The target is a bacterial peptidyl-prolyl cis-trans isomerase.

Target sequence: MIVQITGKVTYPITLDPTVWIFDDRKLTFSEIFEDGITSEEEREIDELREQAERFNRAMYQQKVTPPVNKSVNRYEKERAVKGTFLMPLLPFLHTSDIHDEAKTAILETSEGEKSVTAEEIRDAYALFAEKGKPLKDDGPIHLYMGDGSNKDEPITGIKKIRFE

Starting nanobody binder, numbered sequentially along the chain: QVQLVETGGGLVQPGGSLRLSCTASGFTFELYYMNWVRQAPGKGLEWLSRISAGRHVKKYADSVKGRFTISRDNAKNTLYLQMNSLQPDDTAVYFCARGAGPGGGYSFRFDSWGQGTQVTVSS

Folding the sequences together gives this model.
Amino acid sequence: MIVQITGKVTYPITLDPTVWIFDDRKLTFSEIFEDGITSEEEREIDELREQAERFNRAMYQQKVTPPVNKSVNRYEKERAVKGTFLMPLLPFLHTSDIHDEAKTAILETSEGEKSVTAEEIRDAYALFAEKGKPLKDDGPIHLYMGDGSNKDEPITGIKKIRFE
Amino acid sequence: QVQLVETGGGLVQPGGSLRLSCTASGFTFELYYMNWVRQAPGKGLEWLSRISAGRHVKKYADSVKGRFTISRDNAKNTLYLQMNSLQPDDTAVYFCARGAGPGGGYSFRFDSWGQGTQVTVSS
């Protein structure tokens, strides 16, 4: 259950999607692709409004920075671990340090190779869990483009991303 | 140190437009979700818009949807808010805010803020 990043990168890396359920960067499908504000997002916005008095006090006292939002672990505490989750790929691609001359990402899938541009994959999301569990079929990840262009037909069965 | 500096505020007539900018330094800007938040005089904080690190996932509060457009230029470490059809109740201090957590996964949870830029919509 791993995904390898290889090819024209400075640091080839191996991703283990099974640990992403504990990653604070994970998102739901609705958080990425629905136009409106989800119920979970509405609760976050409501918490911001409730903290307005602390914010006003900090700004009134001429502090250089406003108070930090203290909800860093909110998703861990309030999210059901049994949801459907996606992970943004960009932080991992940034870590691997893709070479400037690499223009193509080859996706090695269970049904053969597919390609996307190196620029497109930087804005992609990997679905890695359904009902909080690893994917039953065509895992370890399903790749969705951030612009929603393949929302109805994601690229499935991806085990390696190779930059050329 | 993390720095966010908003610019582009000012006085504008109702129906007018402004473009706000937020210049970021001290962190890897392209990895973070970024947000605009405003505070009208005597009011609480109102979240307005969020843009993903990859710049294609954008969300808007109902109060500004259709009038405001968030964008970013990761090469310039700059966040933008294009504000059209401004009305007097858009008068506020506008802040940019960085999404919380390493790699910017929580766009509605903010760990860094700018000092704000004043927008005044008046005849």

All structures, and all gains, losses and ties in binding, are computed rather than measured.

The double mutation E30Y and L31I appears to greatly impair predicted binding to the target. In the starting binder's CDR1, E30 forms a salt bridge with target R122, and L31 rests against target L90 and H94. The mutant cannot be placed reliably on the target. Either the lost charge or the altered branching could be responsible.

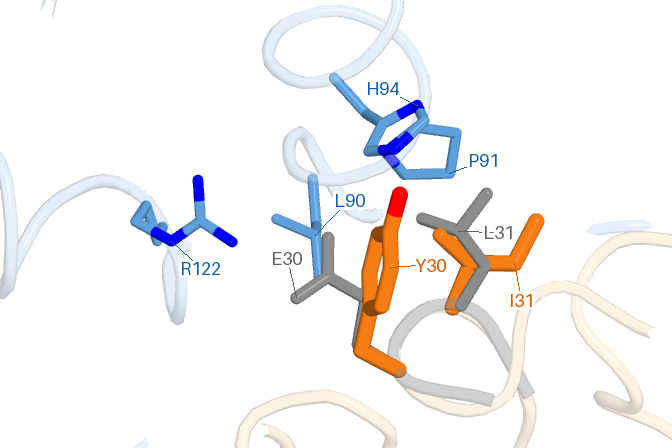
E30Y and L31I are overlaid on the earlier pose near target L90, P91, H94 and R122, with old side chains gray, new ones orange and target residues blue. In every panel, a dashed line is a polar contact in that particular model; the description keeps to bonds found in a majority of the models.

Following A53F, the target is expected to be bound far more weakly than by the starting design. A53, in CDR2, only grazes target L90. The mutant has no dependable pose, so a poor fit of the bulky ring is only a possible explanation.

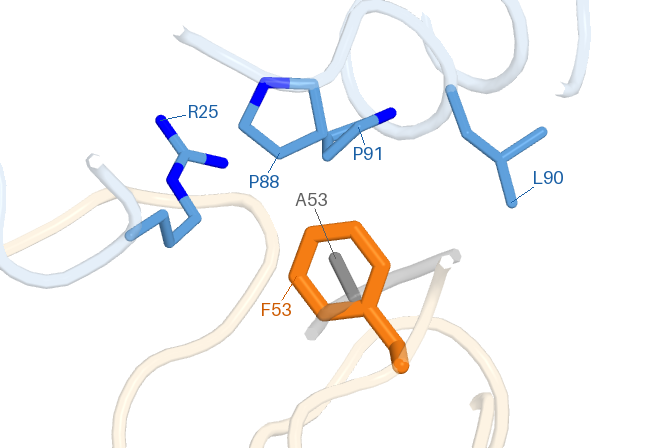
A53F is shown with target R25, P88, L90 and P91.

On a first look, G105S seems neutral for predicted binding. This CDR3 glycine brushes target D24, R25 and L27. Serine adds a hydrogen bond to the target D24 backbone, while binder K59 stops packing against target E31. The changes may offset each other, and the mutation is not kept.

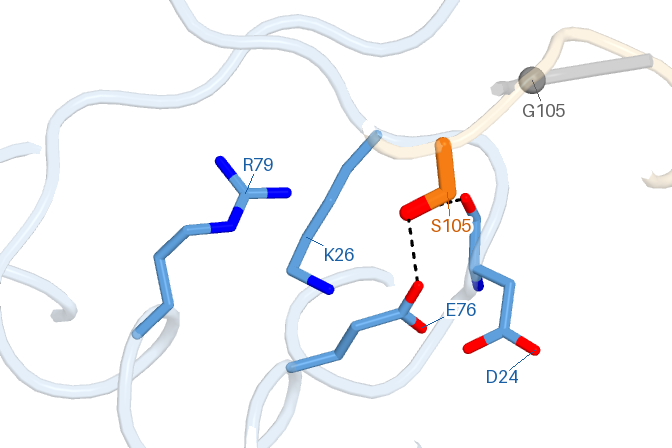
G105S is shown with target D24, K26, E76 and R79, with the old binder overlaid on the new pose.

Y33D appears to impair modelled binding. The CDR1 tyrosine hydrogen-bonds to target Y125, whereas the mutant's placement is uncertain. A short, charged aspartate probably cannot supply the ring's reach or surface. The starting design remains the best design so far.

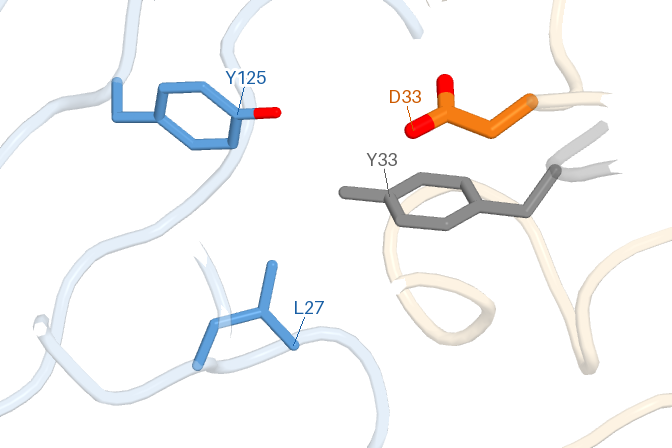
Y33D is shown with target L27 and Y125.

Following A53I, the target is predicted to be bound better than by the starting design. Where alanine hardly reached the target, isoleucine packs against target P88 and P91, whose nonpolar rings plausibly suit an aliphatic side chain. Binder E30 and L31 gain packing with target L90 and P91, respectively, and binder R55 gains a salt bridge to target D123. Some contacts disappear, including the bond from binder Y33 to target Y125. A53I is carried forward.

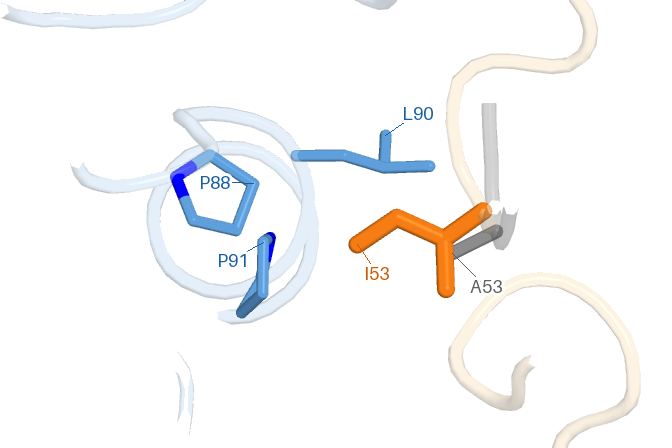
A53I is shown with target P88, L90 and P91.

In brief, F108I seems to help predicted binding. In CDR3, phenylalanine lies against target E41, E44 and I45. Isoleucine keeps the packing with E41 and I45 and a backbone hydrogen bond to E44. No added contact explains the gain, although a smaller side chain may fit this helix more comfortably. F108I joins A53I in the best design so far.

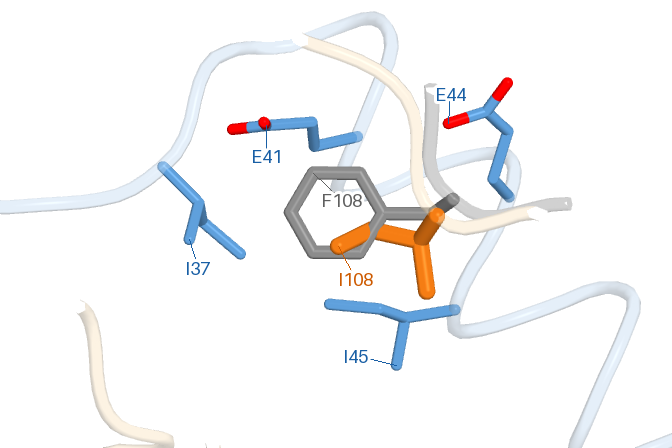
F108I is shown with target I37, E41, E44 and I45.

G105S, made in this new background, appears to have essentially no effect on computed binding. Glycine skims target L27, while serine packs against target R25, and binder W113 loses its contact with target L48. Serine again seems to offer no net advantage, and glycine stays.

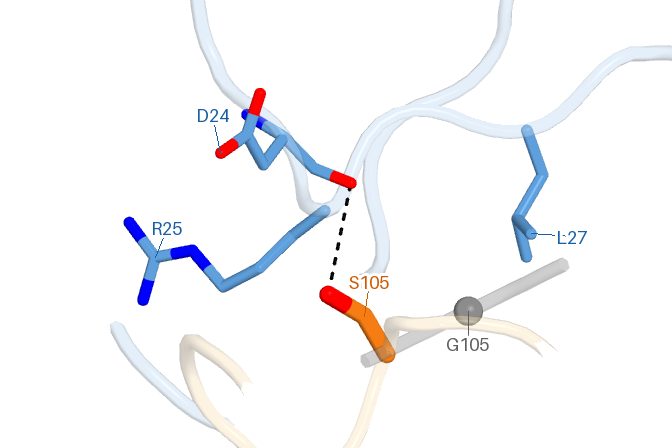
G105S is shown with target D24, R25 and L27.

Following E30M and Y106M, the target is expected to be bound much worse than by the best design so far. Binder M30 meets target P88, L90 and Y125 but cannot form glutamate's salt bridge with target R122. In CDR3, tyrosine's packing against target E31, Y75 and R79 gives way to a backbone hydrogen bond to target E41. The binder shifts, and its L31 leaves target L90, P91 and H94 for R25 and L27. Neither mutation can be blamed alone, and both are dropped.

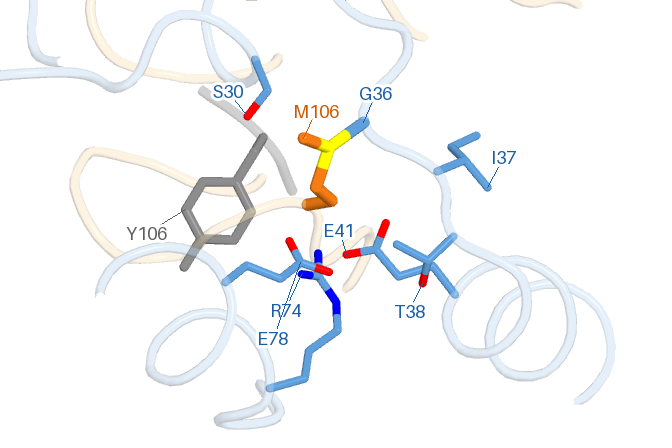
Y106M is shown with target S30, G36, I37, E41 and R74.

A quick assessment of S107D suggests that it hurts predicted binding. The CDR3 serine lightly contacts target E41 and E44, and aspartate brings a negative charge close to E44. The pose moves and binder R109 loses its salt bridge with that glutamate, making repulsion a likely cause. Serine is retained.

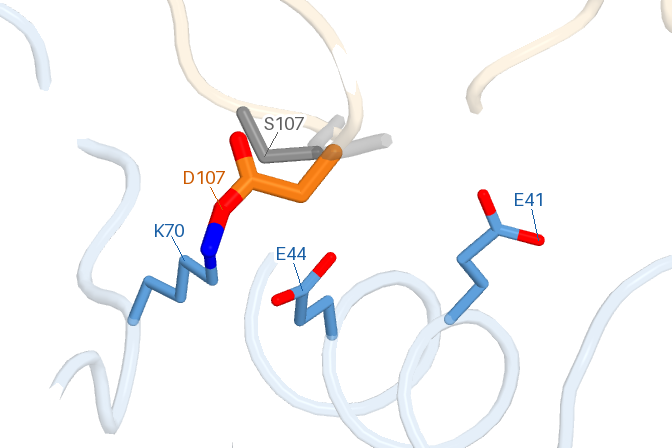
S107D is shown with target E41, E44 and K70.

R109Y appears to severely impair modelled binding. The CDR3 arginine pairs with target E44, whereas tyrosine makes only glancing contact with target V72. As the binder repositions, its H56 loses a hydrogen bond to target D123 and its V57 loses packing with target Y125. The charge pair may therefore help orient the whole binder, and arginine stays.

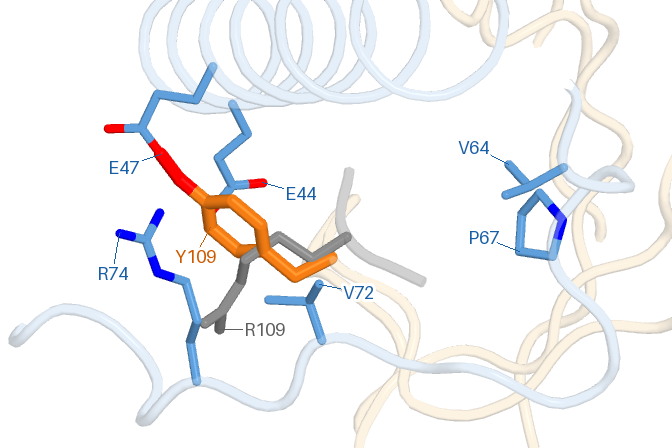
R109Y is shown with target E44, E47, V72 and R74.

Following S52Y and H56Y, both in CDR2, the target is predicted to be bound better than by the best design so far. Binder S52 scarcely reached target Y125, while Y52 packs against target L27. Binder Y56 keeps histidine's packing with target D123, G146 and D147 but not its hydrogen bond to D123. In the shifted pose, binder Y33 also meets target L27 and bonds to the target R25 backbone, and binder I53 reaches target L90. Fuller burial of these leucines may explain the gain, though neither mutation is tested alone. Both are carried forward.

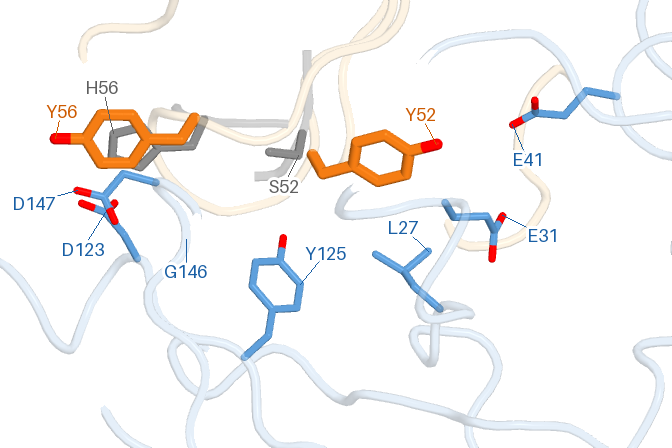
S52Y and H56Y are shown with target L27, D123, Y125, G146 and D147.

Taken together, S107N and S112G seem to hurt predicted binding. Binder position 107 trades a faint contact with target E44 for one with target N69, and position 112, also in CDR3, has no persistent contact before or after. Binder I108 loses its packing against target I45, perhaps through a change in loop shape or flexibility. Neither mutation is kept.

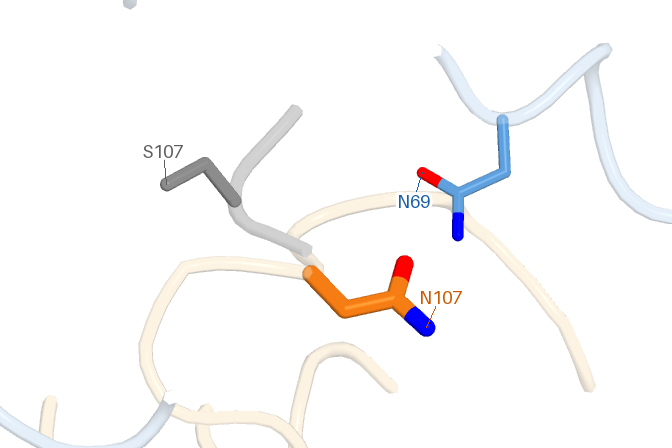
S107N is shown with target N69, with the old binder overlaid on the new pose.

I53L appears to weaken computed binding. Leucine still meets target P88 and P91 but lacks isoleucine's packing with target L90 and backbone hydrogen bond to target Y125. The salt bridge from binder R50 to target E41 also disappears. Because the two side chains are isomers, shape seems to matter here beyond hydrophobicity. Isoleucine stays.

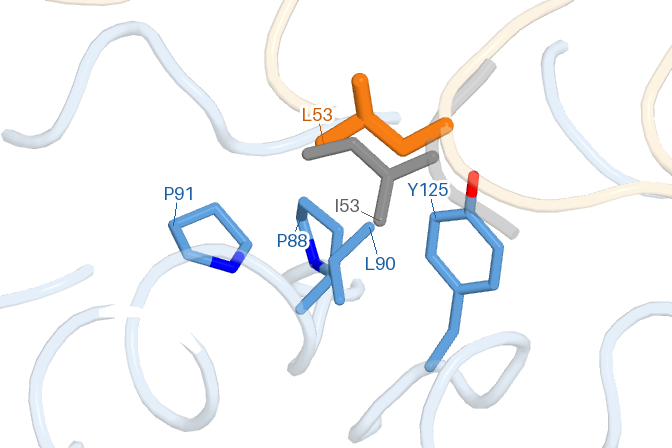
I53L is shown with target P88, L90, P91 and Y125.

Following V57W, the target is expected to be bound far worse than by the best design so far. The CDR2 valine sits against target I32 and Y125. Tryptophan keeps both and adds target F33, G146 and G148, but binder I53 loses contact with target P91, and binder R55 and K59 lose hydrogen bonds. Despite its extra contacts, the large ring may displace its neighbours, and it is not kept.

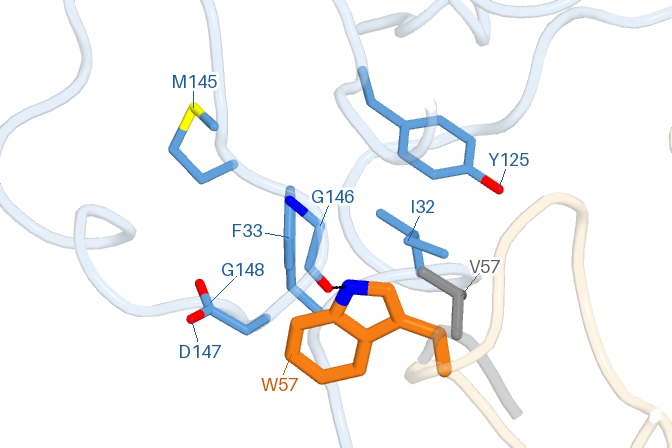
V57W is shown with target I32, F33, Y125, G146 and G148.

On balance, I53P seems neutral for predicted binding. Proline gives up isoleucine's packing and backbone hydrogen bond, only brushing target L90 and Y125. The binder shifts, its Y52 bonding to the target E31 backbone and its R55 meeting target E119, while its Y33 loses contacts. The rearrangement may compensate, but the contacts do not clearly explain the tie. Isoleucine is retained.

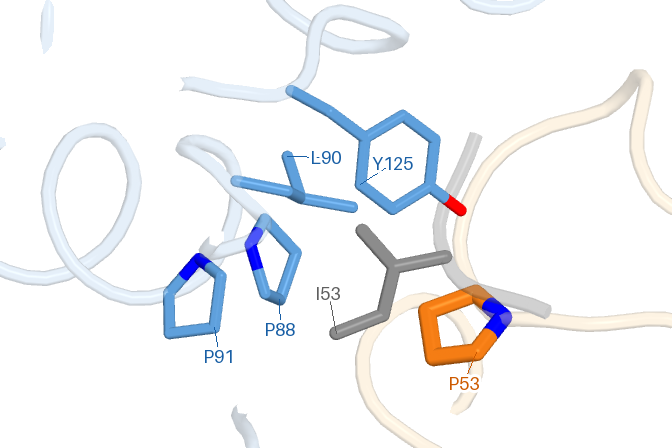
I53P is shown with target P88, L90, P91 and Y125.

The overall best design carries S52Y, A53I, H56Y and F108I. It is predicted to bind far better than the starting design, with a confidently modelled interface.

Final sequence: QVQLVETGGGLVQPGGSLRLSCTASGFTFELYYMNWVRQAPGKGLEWLSRIYIGRYVKKYADSVKGRFTISRDNAKNTLYLQMNSLQPDDTAVYFCARGAGPGGGYSIRFDSWGQGTQVTVSS

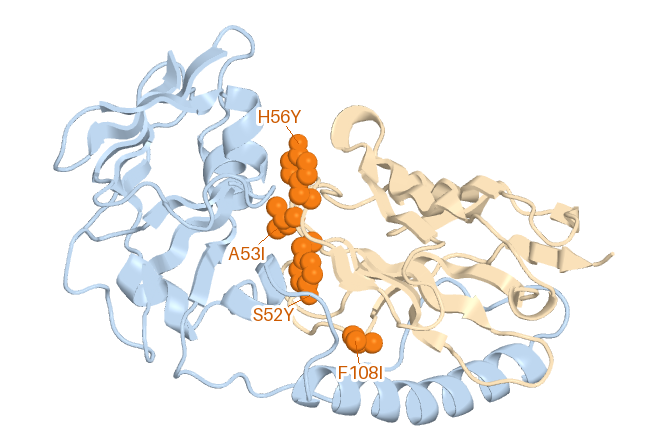
The final complex is shown with the target pale blue, the binder pale orange and side chains that differ from the start as orange spheres.

The predictions favor a binder that covers the target's nonpolar patches with well-fitting side chains. Binder L31 and I53 cover the patch around target L90 and P91, and binder Y33 and Y52 meet target L27, with Y52 supported only in combination with Y56. Binder V57 suits target I32 and Y125, and isoleucine is preferred to phenylalanine at binder position 108, against target I45. Binder L45, W47, F110 and W113 extend the nonpolar contact, although their importance is untested.

The predictions also favor complementary charges, most clearly binder R109 opposite target E44. Binder E30 opposite target R122 may matter too, but it is changed only in double mutants. Choices to avoid in the binder are aspartate at 33 or 107, tyrosine at 109, tryptophan at 57, and phenylalanine or leucine at 53, where proline is tolerated. Extra local contacts do not ensure better predicted binding, especially when they cost contacts elsewhere.